# Designing a minibinder against a YheU family protein

The target is a YheU family protein from Pseudobdellovibrionaceae.

Target sequence: MNEEVKPPVEIPQEDLSADAIEGIIEAFILREGTDYGSVEVSLSAKKEQIRKQLARKDIKIVFDFASESVTLMTKAEWQKLQRLSQT

Starting binder sequence: SEEEELKRRMKLLAKLYIFYKRVIKKGDDKNKVEIARAALRHFMKDIKEKFPDYSDDEFMEMLEEFLKEQ

This is the structural model for those sequences.
């Protein structure tokens, strides 16, 4: 039985406004479910870390068909899912 | 096969198009519309680049077919 795999779709960050990218970052951090007690420091630091990861191309903005939502995933995870969808 | 891969991608394009229409209809903030439009545009562009022997009319016919199946 061949199961249909729905790999995520990359959304190039250069196609998005800075405001849209900030919204994606904020949504991702909130979805992580964090135990950060110092919210101001933790949130700001997390956002900056993600901005740097995007600038370095270490993570990708993707649309996930399973959750029907936009999120972030590592380049390695994205590549693995692309390979699995082609088997 | 090349044809099987194209059909798989066009089926996903149809699902993404339906998601885009829901975002527009719901009337959320403009960032969600922008993001969904970018996803749709990029996905279609990638399909056209990977399957250059197919015409725009052929892509549209396949999209319409899979939209009916959704």
């Amino acid at each position: 039985m061949n199961e249909e795999v729905k790999p995520p779709v990359e959304i190039p960050q250069e196609d998005l406004s800075a405001d849209a990218i900030e919204g994606i970052i904020e949504a991702f951090i909130l979805r992580e479910g964090t135990d950060y007690g110092s919210v101001e420091v933790s949130l700001s630091a997390k956002k900056e870390q993600i901005r740097k990861q995007l600038a370095r191309k270490d993570i990708k903005i993707v649309f996930d068909f399973a959750s029907e939502s936009v999120t972030l995933m590592t380049k390695a995870e994205w590549q693995k899912l692309q390979r699995l969808s082609q088997t | 096969s090349e044809e099987e891969e194209l059909k798989r991608r066009m089926k996903l394009l149809a699902k993404l198009y339906i998601f885009y229409k829901r975002v527009i209809k719901k009337g959320d903030d403009k960032n969600k519309v922008e993001i969904a439009r970018a996803a749709l545009r990029h996905f279609m562009k990638d399909i056209k680049e990977k399957f250059p022997d197919y015409s725009d009319d052929e892509f549209m016919e396949m999209l319409e077919e899979f939209l009916k199946e959704q």

All structures and effects on binding described here are computed predictions, not laboratory measurements.

## L16M/A39M

In the starting design, binder L16 rests against target F63 and F65, and binder A39 against target I11. Would L16M/A39M be a stronger or a weaker candidate?

Much weaker, the prediction suggests, so the starting design remains the running best. No reliable bound arrangement emerges. Methionine may be too long for either site, but the two effects cannot be separated.

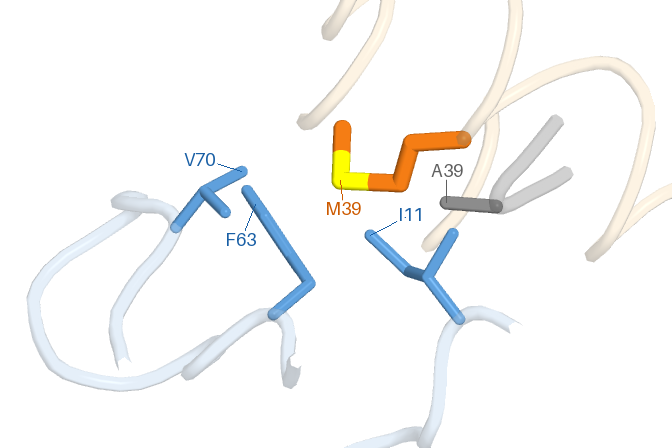
A39M is shown with target I11, F63 and V70, with the old side chain gray, the new one orange and target residues blue. These views use one predicted model apiece and draw its polar contacts as dashes; some don't hold up in repeat predictions, and the text doesn't count them.

## L16A/I35S

Binder L16 touches target F63 and F65, while binder I35 sits among target L16, A20, I24 and V70. Can L16A/I35S be regarded as beneficial?

No, it is predicted to be highly detrimental, and the binder's placement becomes uncertain. Both mutations remove nonpolar bulk, probably leaving the target's hydrophobic surface poorly covered.

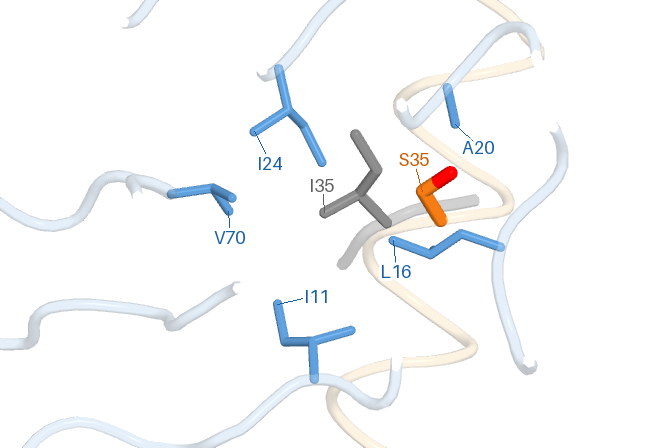
I35S is overlaid on the earlier design's pose, with target I11, L16, A20, I24 and V70.

## E34H/H42W

Binder E34 hydrogen-bonds to the backbone and side chain of target S17, and binder H42 leans on target P12. How does E34H/H42W change binding?

It sharply erodes predicted binding, leaving no dependable pose. Histidine may fail to reproduce glutamate's hydrogen bonds, or tryptophan may crowd the proline.

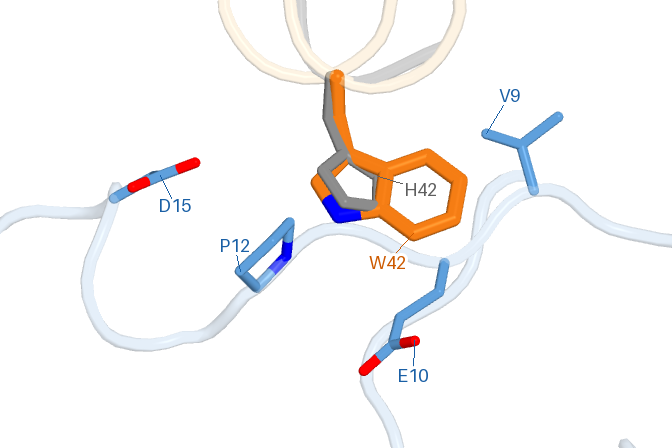
H42W is overlaid on the earlier design's pose, with target V9, E10, P12 and D15.

## N31D/H42R

Binder N31 hydrogen-bonds to target D19 and touches both it and target A20, while binder H42 meets target P12. What is the impact of N31D/H42R on the bound state?

The modelled complex is destabilised. Binder R42 still meets the proline and binder F43 gains contact with target F65, but the aspartate retains only target A20. Repulsion from the acidic target D19 plausibly contributes.

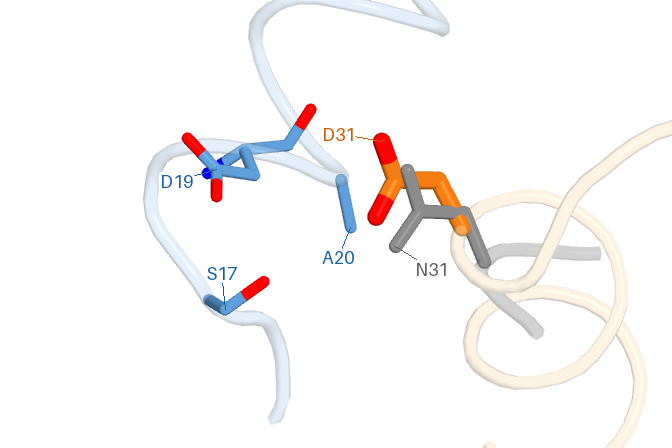
N31D is shown with target S17, D19 and A20.

## F43N

Binder F43, in helix 2, lies against target V9. Would F43N bind less well than the running best?

Yes, it is expected to bind less well. The binder cannot be placed with confidence, perhaps because a small polar amide covers valine poorly compared with an aromatic ring.

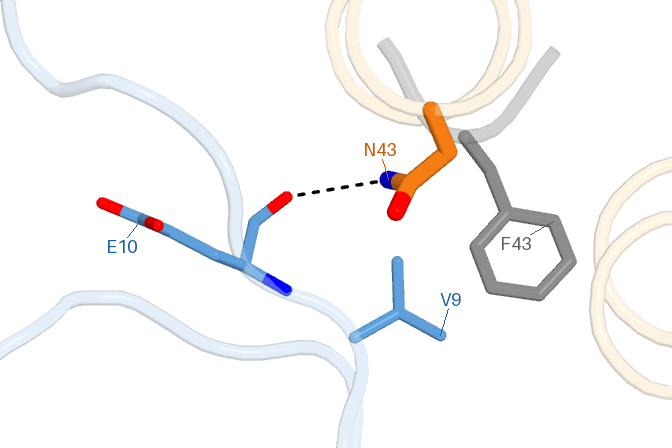
F43N is shown with target V9 and E10.

## A38V/E49G

In binder helix 2, A38 only grazes target I11, D15 and L16, and binder E49 has no consistent partner. Does A38V/E49G represent an improvement?

Yes, a large predicted improvement, and both mutations enter the running best. Binder V38 now packs against all three target residues, while binder G49 makes no steady contact. Valine probably fills a gap, although neither mutation is tested alone.

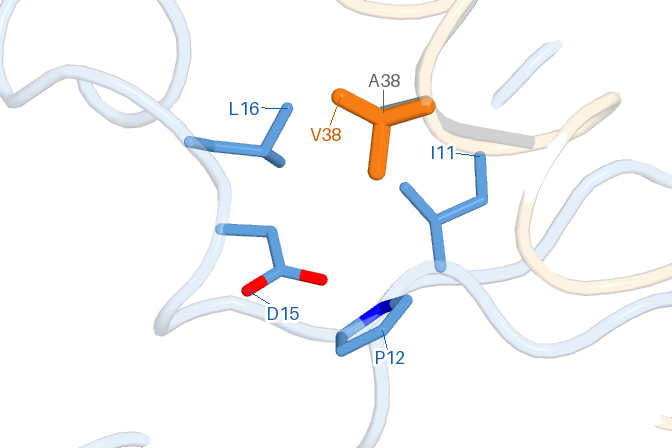
A38V is shown with target I11, P12, D15 and L16.

## L12W

Binder L12, in helix 1, contacts target K6 and F65. Would L12W make a stronger or a weaker candidate?

A much weaker one, by prediction. The tryptophan touches target K6 and P7 but loses target F65, while binder K15 now presses on target K6. The large ring may not fit where leucine does, and contact between two positive lysines is unlikely to compensate.

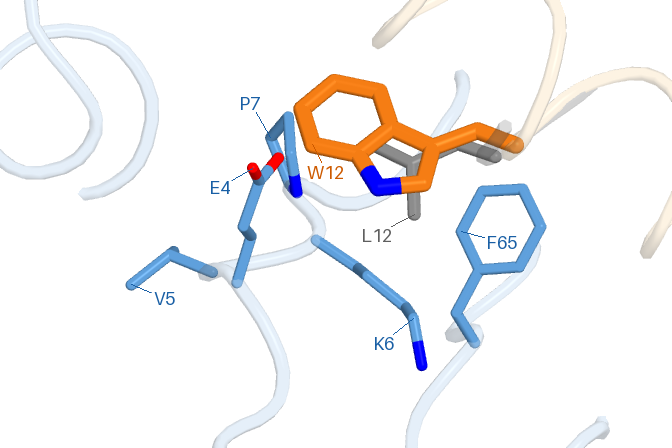
L12W is shown with target E4, V5, K6, P7 and F65.

## N31P

In the running best, binder N31 touches target D19 and A20. Is N31P beneficial for engaging the target?

No, it is computed to be detrimental. Proline keeps only target A20, and binder L16 loses target F65. Lacking a backbone amide hydrogen, proline may also disturb helix 2.

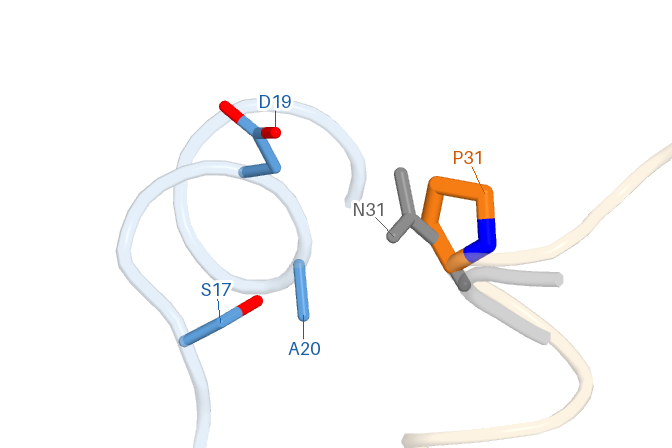
N31P is shown with target S17, D19 and A20.

## Y20W/N31D

Binder Y20, in helix 1, has no regular target contact, whereas binder N31 meets target D19 and A20. What does Y20W/N31D do to binding?

It severely erodes modelled binding. The tryptophan finds no partner, the aspartate keeps only target A20, and binder H42 loses target E10. Charge repulsion is again plausible, though the tryptophan could also disturb the binder's own packing.

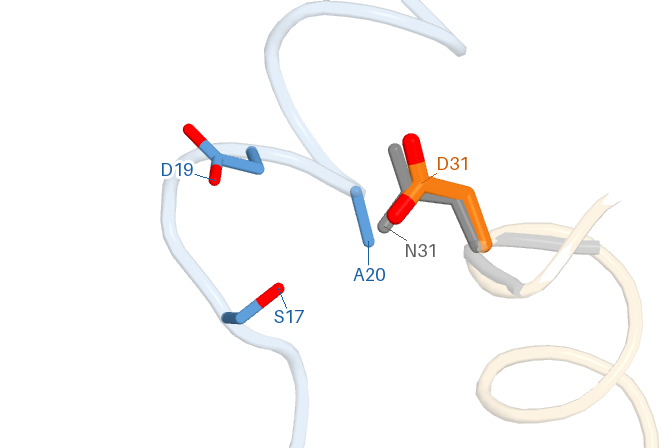
N31D is shown beside target S17, D19 and A20.

## K15A/E34H

Binder K15 touches target F65 and lies near the like-charged target K6. Binder E34 touches target L16 and hydrogen-bonds to target S17. How does K15A/E34H affect the bound state?

It is greatly destabilised in the prediction, despite relief of the charge pairing. Binder A15 still touches target F65. Binder H34 keeps target L16 and the bond to the target S17 backbone, but loses the bond to its side chain. That loss may matter, as may shortening the lysine.

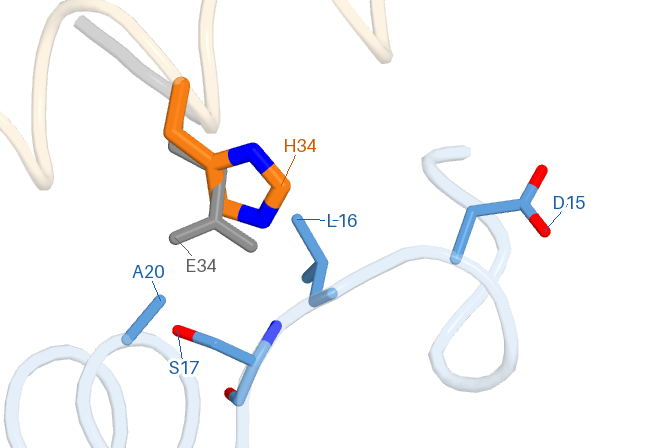
E34H is shown with target D15, L16, S17 and A20.

## A36L

Binder A36, in helix 2, makes no lasting contact with the target. Would A36L bind less well than the running best?

No, it is predicted to bind better, and it joins A38V/E49G in the running best. The leucine reaches target F63, and binder F19 picks up contact with target E68. The longer nonpolar side chain probably extends the hydrophobic interface.

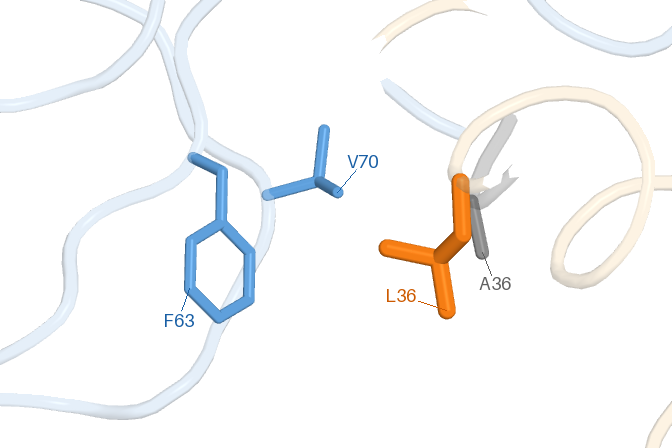
A36L is shown with target F63 and V70.

## F19W/E34P

Binder F19 lies against target F63 and E68, and binder E34 hydrogen-bonds to target S17. Is F19W/E34P an improvement?

No, it is a large predicted regression, with no trustworthy bound structure. Proline cannot supply glutamate's hydrogen bonds and may distort helix 2, while tryptophan may overfill its site.

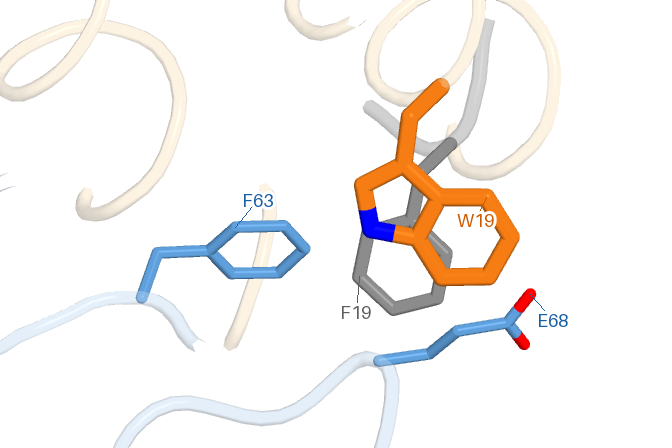
F19W is shown with target F63 and E68.

## R22Y/H42R

Binder R22 forms a salt bridge with target E68, and binder H42 touches target E10 and P12. Would R22Y/H42R be a stronger or a weaker candidate?

Weaker, according to the prediction. Binder R42 keeps target P12 and gains a salt bridge with target E10. However, the tyrosine has no steady partner, and binder R41 loses its bridge to target D15. The new charge pair apparently fails to repay those losses.

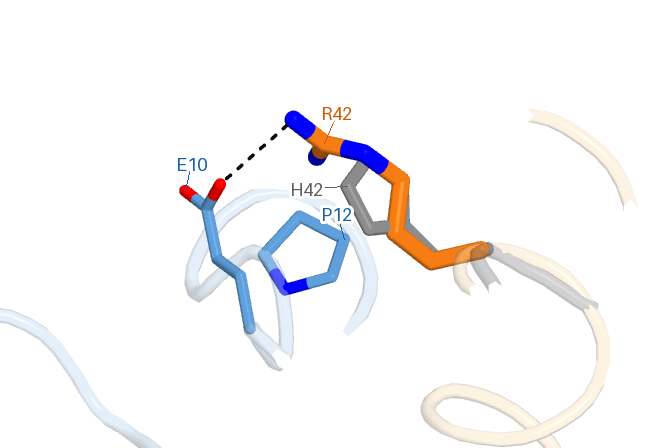
H42R is shown with target E10 and P12.

## K21R

Binder K21, in helix 1, has no persistent target contact. Can K21R be considered beneficial?

No, it is predicted to be inconsequential and is not carried forward. Arginine also finds no partner, so keeping the positive charge here probably changes little.

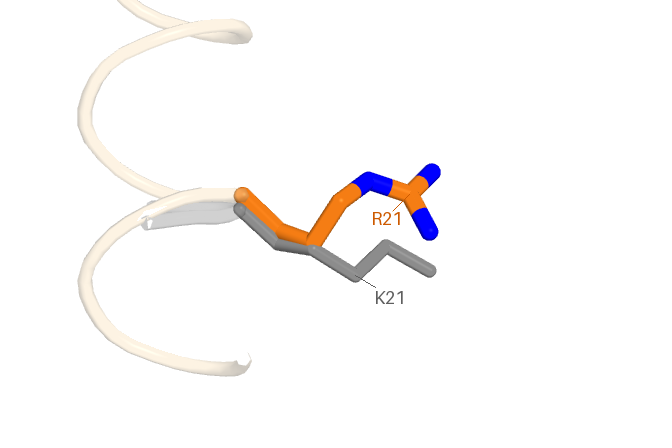
K21R is shown with no target residue close enough to be drawn.

## F19M

Binder F19, in helix 1, rests on target F63 and E68. How does F19M change binding?

It erodes predicted binding. Methionine touches the same residues, but binder R22 loses its salt bridge to target E68, and binder V38 loses contact with target P12. The rigid ring may seat the binder better than a flexible chain does.

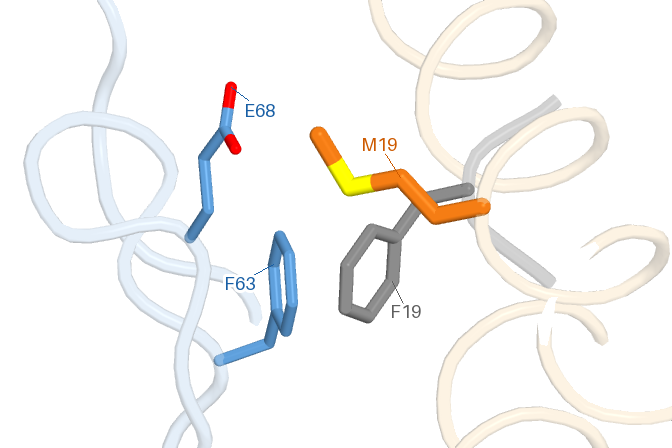
F19M is shown with target F63 and E68.

## E34I/A39F

Binder E34 hydrogen-bonds to target S17, and binder A39 abuts target I11. How would you characterise the impact of E34I/A39F on the bound state?

The computed complex is strongly destabilised, and its arrangement is uncertain. Isoleucine's side chain cannot hydrogen-bond, and phenylalanine may be too large for alanine's space.

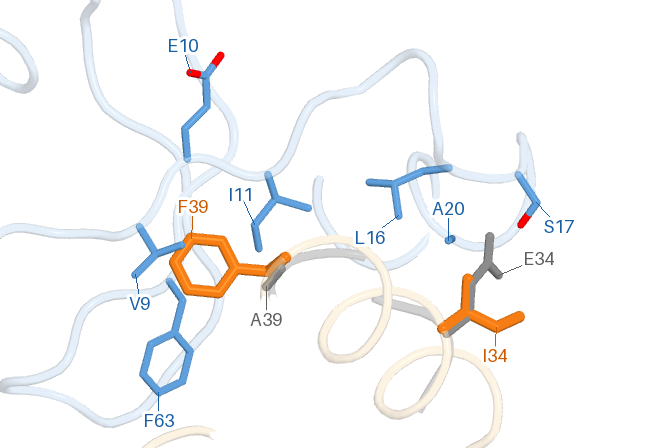
E34I/A39F is overlaid on the earlier design's pose, with target V9, E10, I11, L16, S17, A20 and F63.

## The final design: A36L/A38V/E49G

The best design overall carries A36L/A38V/E49G. It has a confidently modelled interface and is predicted to bind far better than the start.

Final binder sequence: SEEEELKRRMKLLAKLYIFYKRVIKKGDDKNKVEILRVALRHFMKDIKGKFPDYSDDEFMEMLEEFLKEQ

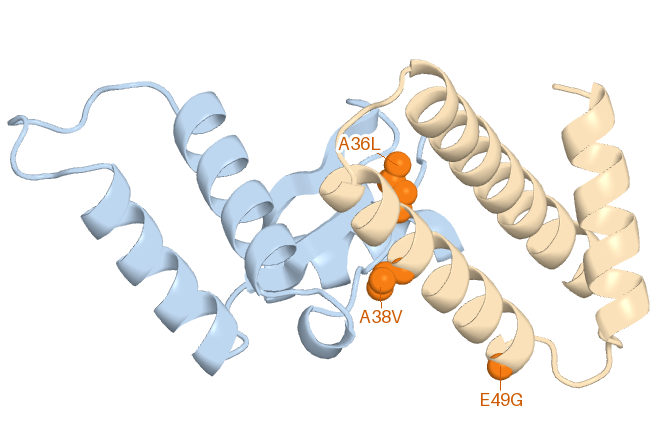
The final complex shows the target in pale blue and the binder in pale orange, with side chains that differ from the start as orange spheres.

## What this target wants from a binder

The predictions favor a closely fitted nonpolar core. On binder helix 2, I35, V38 and a small A39 cover the patch around target I11, while binder L36 reaches target F63 and binder F43 covers target V9. On binder helix 1, L12, L16 and an aromatic F19 cover target F63 and F65.

Around that core, they favor polar partners: binder E34 hydrogen-bonding to target S17, a neutral binder N31 beside target D19, and binder H42 against target E10 and P12. Binder R22 and R41 form salt bridges with target E68 and D15, respectively.

They disfavor tryptophan at binder position 12, methionine at 19, proline at 31 and asparagine at 43. Evidence from paired mutations, which is less direct, also argues against enlarging binder A39, shrinking binder L16 or I35, making position 31 acidic, or replacing binder R22, E34 or H42. Added bulk appears most useful where a small side chain falls just short of the target's hydrophobic surface.